Substitutions in a minibinder against HndA

The starting design was a 66-residue minibinder that laid its third and fourth helices against the NADP-reducing hydrogenase subunit HndA. All structures and binding outcomes here were predicted by computer, and none was measured in an assay.

Target sequence: MALAAAHSIGLTQRQAIDQLINDHRGRPGALLTVLERIQEAQPRKFLPAEVLRYVAAAMRIPLSRVFSVVTFYAFFNLTPQGDNTVCICRGTACHTRGSRDLLERLKLELGLTDTGPGEGSADKVSLTTPDSRFTVRTVACFGQCALAPVVEINRNIHGHMNEREMHKAIQALR

Starting binder: GNYSWEQIKKLLKEYNIPVDYAEIEKAYKEAKKGPPEAFRALKNRLAYYMRGNHEAKERLHDILHQ

Predicted starting complex, target first:
Amino acid sequence: MALAAAHSIGLTQRQAIDQLINDHRGRPGALLTVLERIQEAQPRKFLPAEVLRYVAAAMRIPLSRVFSVVTFYAFFNLTPQGDNTVCICRGTACHTRGSRDLLERLKLELGLTDTGPGEGSADKVSLTTPDSRFTVRTVACFGQCALAPVVEINRNIHGHMNEREMHKAIQALR
Amino acid sequence: GNYSWEQIKKLLKEYNIPVDYAEIEKAYKEAKKGPPEAFRALKNRLAYYMRGNHEAKERLHDILHQ
């Protein structure tokens, strides 16, 4: 298992991951810290399965636990992310104030109407435009209900979002 | 899941997580009704309050994923 995982990952990346693991060995929260640092160092800001297998073997943590943590937290991405990310809250307060219409308008604007996140989608469901410029996601809640409807664009939270302001923000990133 | 409000409260107190307990308890009660979206909302809300605290988040995962 460890040998096969090492074969999938280049030497430089393995050395960087090993350094991160060594730096955090024995500390509480080491797994999440290591995974966060690996993802942020990636050009496309995600955690490929071969990286997760390597981390599990190197830290001697069951692979199932590593995947459980990664799927549990919305911060972690299992697929390559576009240059820009747009995440729309689907929580009850946001839905009441029109987040569904925002999501559908965004998908139409970006040409993503066939698939991707919709009503009831899991937090990890995402869709990236063919040119890799935009990734669209949803989450059940950002924890910012007083600001509903909430949209996150490139890690910036935008409260009281509406279709006109979202369109302007998207156009500025084209 | 098999998690309780007392487990969540104990975790929040242990790590001094500043939360509106009435807000979180309401989210907890909705999550216990069963809809998967309500559980995800509870999880995400707790994770937001624990941002920057990976130890607390590991504990949260263990409590909610039991």

Helix 3 reached the target's loop residues Asp123, Cys141 and Gln144. Helix 4 lay along target residues Pro28 to Glu36 and Arg65 to Val69, and both helices met the target's aromatic pair, Phe72 and Tyr73. Each step altered the baseline, meaning the best design so far. Residues belong to the binder unless assigned to the target.

The first step was p.Tyr48Leu + p.Leu60Val + p.Asp62Glu. Tyr48 had hydrogen-bonded to target Gln144, Leu60 had grazed the aromatic pair, and Asp62 had formed a salt bridge with target Arg65. The variant ranked lower. Leu48 rested on target Phe142, but the hydrogen bond and salt bridge were gone, which probably accounted for the drop.

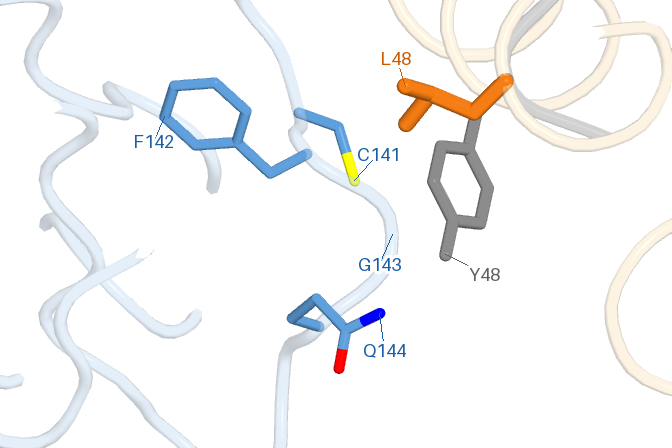
Close-up of p.Tyr48Leu, with the old side chain gray, the new one orange and target residues Cys141 to Gln144 blue. In every panel, a dashed line is a polar contact in that particular model; the text goes by what most predictions agree on, which may be fewer bonds.

In p.Phe39Leu + p.Glu55Thr, the original residues had brushed target Phe72 and leaned on target Pro28, respectively. This design underperformed badly in silico. Thr55 still met the proline, while Leu39 had no lasting contact and His65 lost its hydrogen bond to target Ser68. With new packing appearing elsewhere, the contacts did not explain so large a fall.

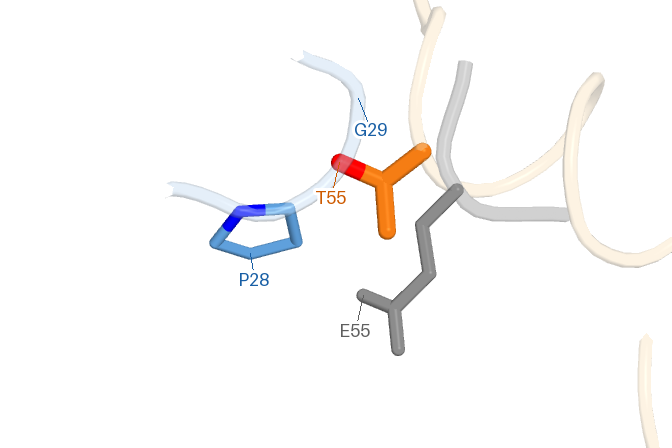
The p.Glu55Thr substitution beside target Pro28 and Gly29.

Next came p.Asn44Val + p.His54Arg. Asn44 had hydrogen-bonded to target Asp123, and His54 had nestled among target Gly29, Leu32, Thr33 and Glu36, bonding to the last. The result ranked far lower and could not be placed reliably on the target, leaving the structural cause unknown.

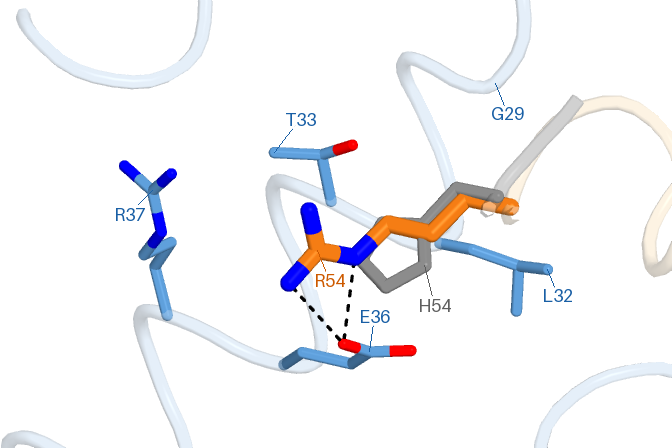
The p.His54Arg substitution among target Gly29, Leu32, Thr33, Glu36 and Arg37.

The step p.His54Val + p.His61Phe changed the same histidine along with His61, which had hydrogen-bonded to target Ser68 and touched target Val69 and Phe72. The ranking hardly moved. Phe61 extended its contacts to target Arg65 and Tyr73, whereas Val54 lost touch with target Thr33 and Glu36. A gain at one site may have cancelled a loss at the other.

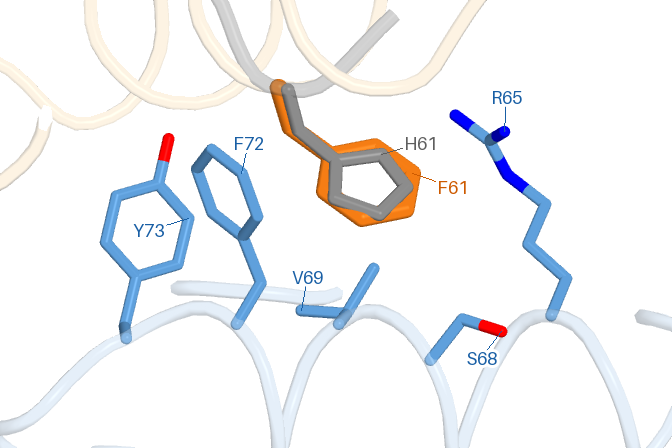
The p.His61Phe substitution with target Arg65, Ser68, Val69, Phe72 and Tyr73.

With p.Asn44Asp + p.His61Phe, residues that had bonded to target Asp123 and Ser68 were replaced. The pair outperformed the starting design in silico and became the baseline. Asp44 settled against target Val139 to Cys141, hydrogen-bonding to the backbone of target Ala140, and Phe61 repeated its broad packing. Both plausibly helped, since a carboxylate readily accepts a backbone hydrogen bond and a phenyl ring suits a largely nonpolar patch.

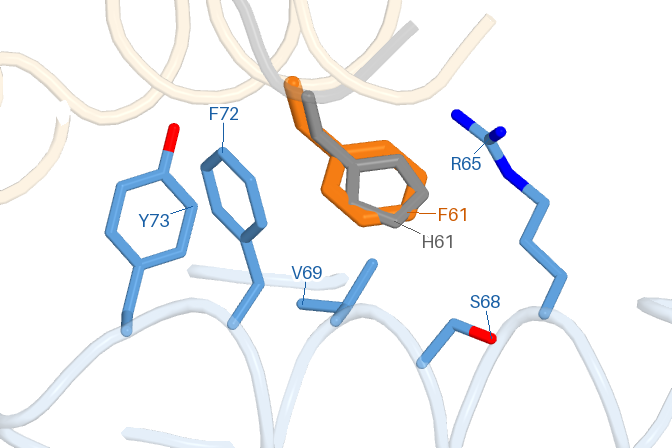
The p.His61Phe substitution facing target Ser68, Val69, Phe72 and Tyr73.

On this baseline, p.Asp44Glu + p.Leu60Tyr lengthened the acid bonded to target Ala140 and enlarged a leucine that had skimmed target Tyr73. The ranking fell steeply. Tyr60 reached target Phe72, but Phe39 and Lys43 lost their hold on that residue, and Glu44 lacked the backbone bond. Either larger side chain could have nudged helix 3 out of place.

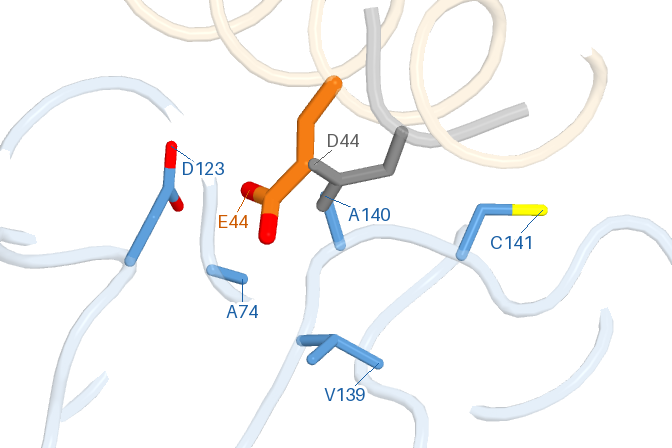
The p.Asp44Glu substitution near target Asp123 and Val139 to Cys141.

The substitutions p.Tyr48Ala + p.Leu64Asp removed a tyrosine that had touched target Phe142 and Gln144 and a leucine lying on target Phe72. They underperformed the baseline in silico. Ala48 scarcely reached the target, and Asp64 set a charge against the phenyl ring. Lost packing and the cost of stripping water from an acid were both likely causes.

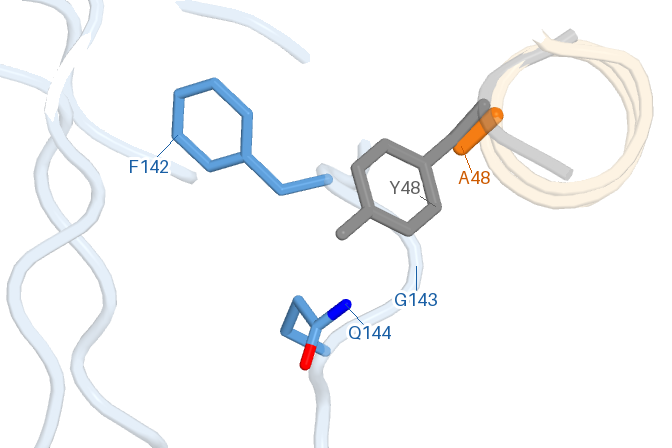
The p.Tyr48Ala substitution opposite target Phe142, Gly143 and Gln144.

Then p.Asp44Asn + p.Glu55Asp restored the original amide in place of the acid bonded to target Ala140, and shortened the acid on target Pro28. This variant ranked lower. Asn44 returned to target Asp123, Arg45 left target Cys141, and Asp55 kept the proline contact. That suggested a preference for aspartate at 44, although the change at 55 may have contributed.

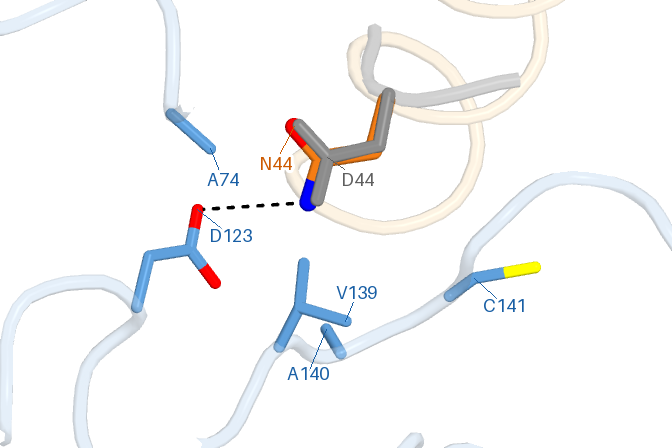
The p.Asp44Asn substitution with target Asp123, Ala140 and Cys141.

The step p.Glu55Tyr + p.Phe61Ile altered the neighbor of target Pro28 and the ring that had spanned target Arg65 to Tyr73. A much lower ranking followed. Tyr55 stayed on the proline, while Ile61 no longer reached target Arg65 or Ser68. A branched aliphatic side chain apparently covered this patch less well than a flat ring, though its effect was not isolated.

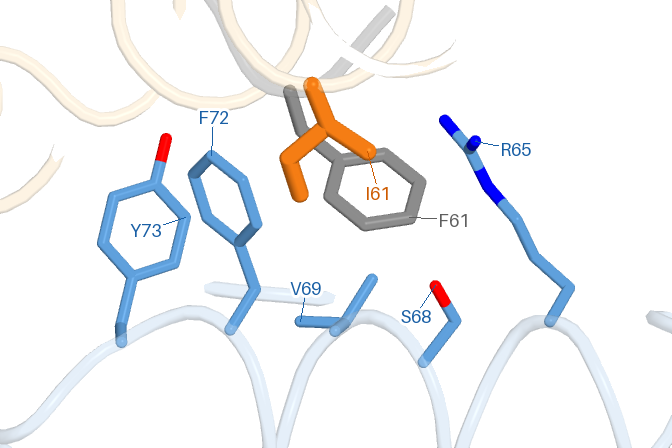
The p.Phe61Ile substitution amid target Arg65, Ser68, Val69, Phe72 and Tyr73.

In p.Ala41Met + p.Asp44Ile + p.His54Val, Ala41 had only grazed target Ala140 and Cys141, while the other two had hydrogen-bonded to target Ala140 and Glu36. The design underperformed severely in silico, with no dependable binding position. Because Val54 had been tolerated alongside Phe61 earlier, crowding or lost hydrogen bonding on helix 3 seemed the likelier main cause.

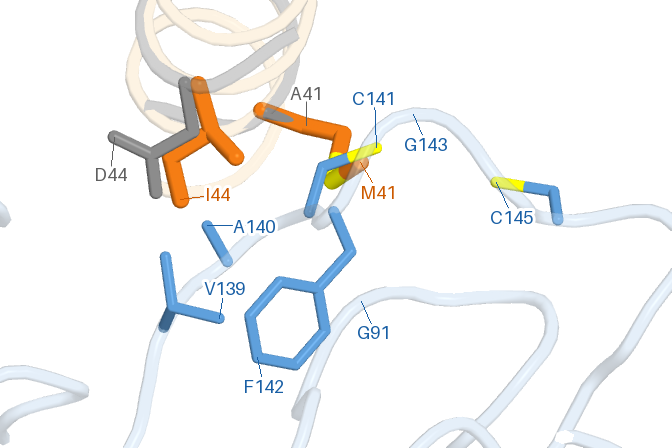
The p.Asp44Ile and p.Ala41Met substitutions, overlaid on the earlier design's pose, near target Val139 to Gly143.

Next, p.Lys43Phe + p.Asp44Glu replaced a lysine that had lain on target Phe72 and bonded to its backbone, plus the aspartate at target Ala140. It ranked far below the baseline. Glu44 kept the backbone bond this time but again lost target Val139 and Cys141. Phe43 made only glancing contact, so the lysine's reach and hydrogen-bond donor were probably missed.

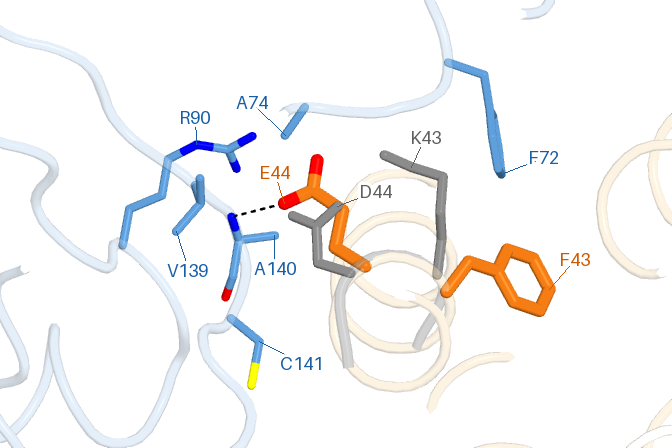
The p.Asp44Glu and p.Lys43Phe substitutions with target Phe72 and Val139 to Cys141.

On helix 4, p.His54Lys + p.Glu55Phe + p.Glu58Ser changed residues facing target Pro28 to Glu36, where Glu58 had bonded to the backbone of target Gly29. This combination underperformed by a wide margin in silico. Lys54 formed a salt bridge with target Glu36 but left target Gly29 and Leu32, Phe55 remained on the proline, and Ser58 lost the backbone bond. The new charge pair seemingly could not offset the looser fit.

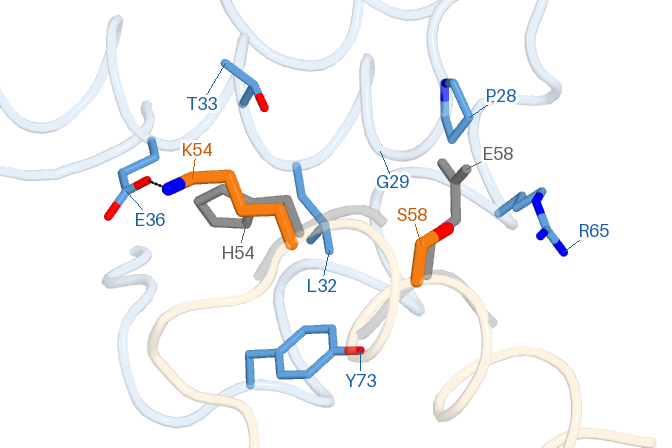
The p.His54Lys and p.Glu58Ser substitutions near target Gly29, Leu32, Thr33 and Glu36.

The step p.Lys57Leu + p.Leu60Phe involved two neighbors of target Tyr73, which Lys57 had pressed against and Leu60 had merely brushed. The variant ranked higher and was carried forward. Leu57 kept the hydrogen bond from its backbone and touched target Leu32, Tyr73 and Phe75, while Phe60 met both rings of the aromatic pair. Together they probably buried this hydrophobic surface more fully.

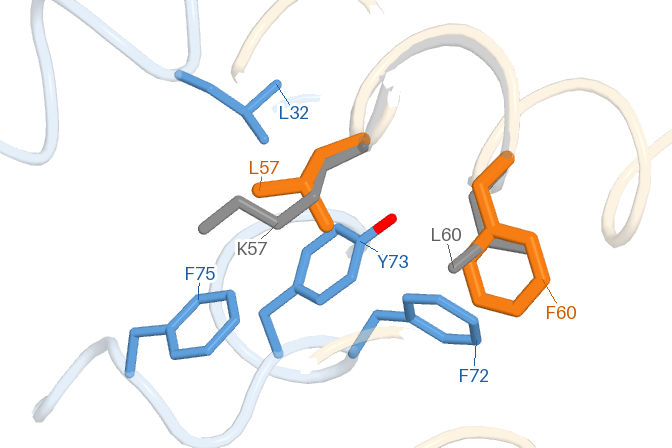
The p.Lys57Leu and p.Leu60Phe substitutions with target Leu32, Phe72, Tyr73 and Phe75.

Then came p.Arg45Glu + p.Ala47Gln + p.Asp62Glu. Arg45 had rested on target Cys141 and Gly143, Ala47 on target Tyr73, and Asp62 had paired with target Arg65. The ranking dropped sharply. Glu62 kept the salt bridge and Gln47 added bonds to the target backbone, but Glu45 lost the cysteine, and Leu57 and Phe60 shed some packing. The charge reversal at 45 was one plausible cause.

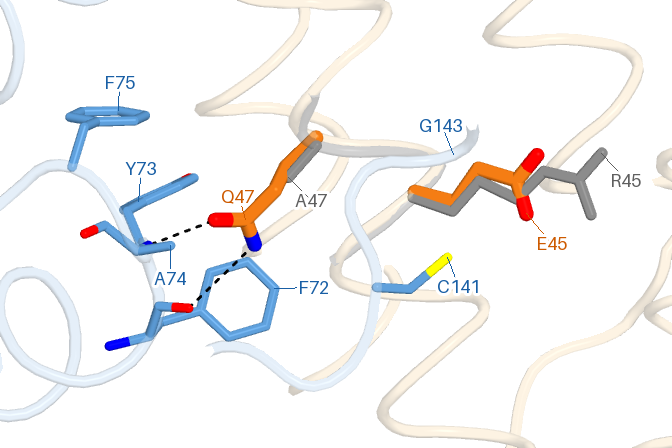
The p.Ala47Gln and p.Arg45Glu substitutions beside target Phe72 to Phe75, Cys141 and Gly143.

In p.Ala47Gln + p.His65Phe, the old residues had touched target Tyr73 and Phe72, respectively. This design ranked about level with the baseline and was not kept. Gln47 bonded to the backbone of target Ala74, and Phe65 took over the histidine's contact. Glutamine thus appeared tolerable, pointing to Glu45 or Glu62 in the preceding fall.

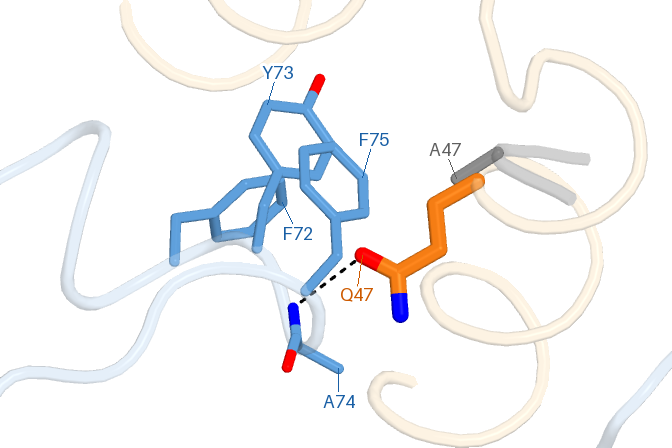
The p.Ala47Gln substitution alongside target Phe72 to Phe75.

The step p.Pro18Glu + p.Ala41Val + p.Tyr49Lys changed a loop proline with no lasting target contact, an alanine grazing target Ala140, and a tyrosine bonded to the backbone of target Gly143. It outperformed the baseline in silico and replaced it. Val41 packed against target Ala140, Lys49 preserved the backbone bond, and Glu18 found no stable target partner. Ala47 and Tyr48 also gained contact with target Phe75. Helix 3 may have seated more snugly, but no single substitution could be credited.

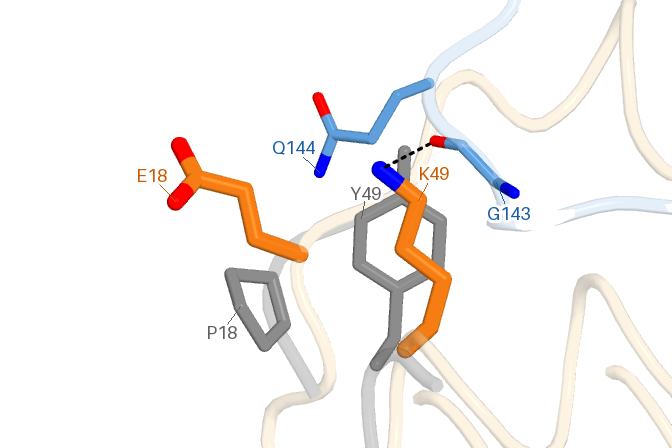
The p.Tyr49Lys and p.Pro18Glu substitutions, with target Gly143 and Gln144.

That design was the best overall, ranking far above the start with a confidently predicted interface. It carried p.Pro18Glu + p.Ala41Val + p.Asn44Asp + p.Tyr49Lys + p.Lys57Leu + p.Leu60Phe + p.His61Phe.

Final binder: GNYSWEQIKKLLKEYNIEVDYAEIEKAYKEAKKGPPEAFRVLKDRLAYKMRGNHEALERFFDILHQ

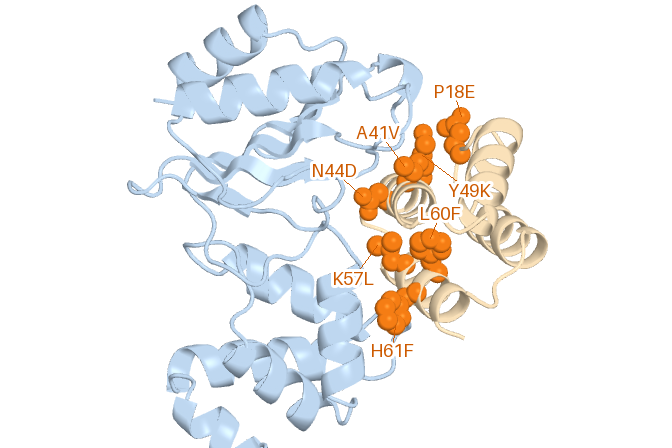
The final complex, with the target pale blue, the binder pale orange and side chains that differ from the start as orange spheres.

The predictions favored a hydrophobic center on helix 4, with leucines at 57 and 64 and phenylalanines at 60 and 61 around target Phe72 and Tyr73. On helix 3 they favored a compact valine at 41 and a short acid at 44 against target Ala140, lysines at 43 and 49 bonding to the target backbone, arginine at 45 and tyrosine at 48. His54, Glu58 and Asp62 supplied polar links to target Glu36, Gly29 and Arg65, respectively.

Because substitutions came in groups, these single-position preferences remained inferences. The predictions disfavored designs that replaced Asp44, Lys43 or Glu55, removed the rings at 48 or 61, put an acid at 45 or 64, lengthened Asp62, or placed a long basic side chain at 54.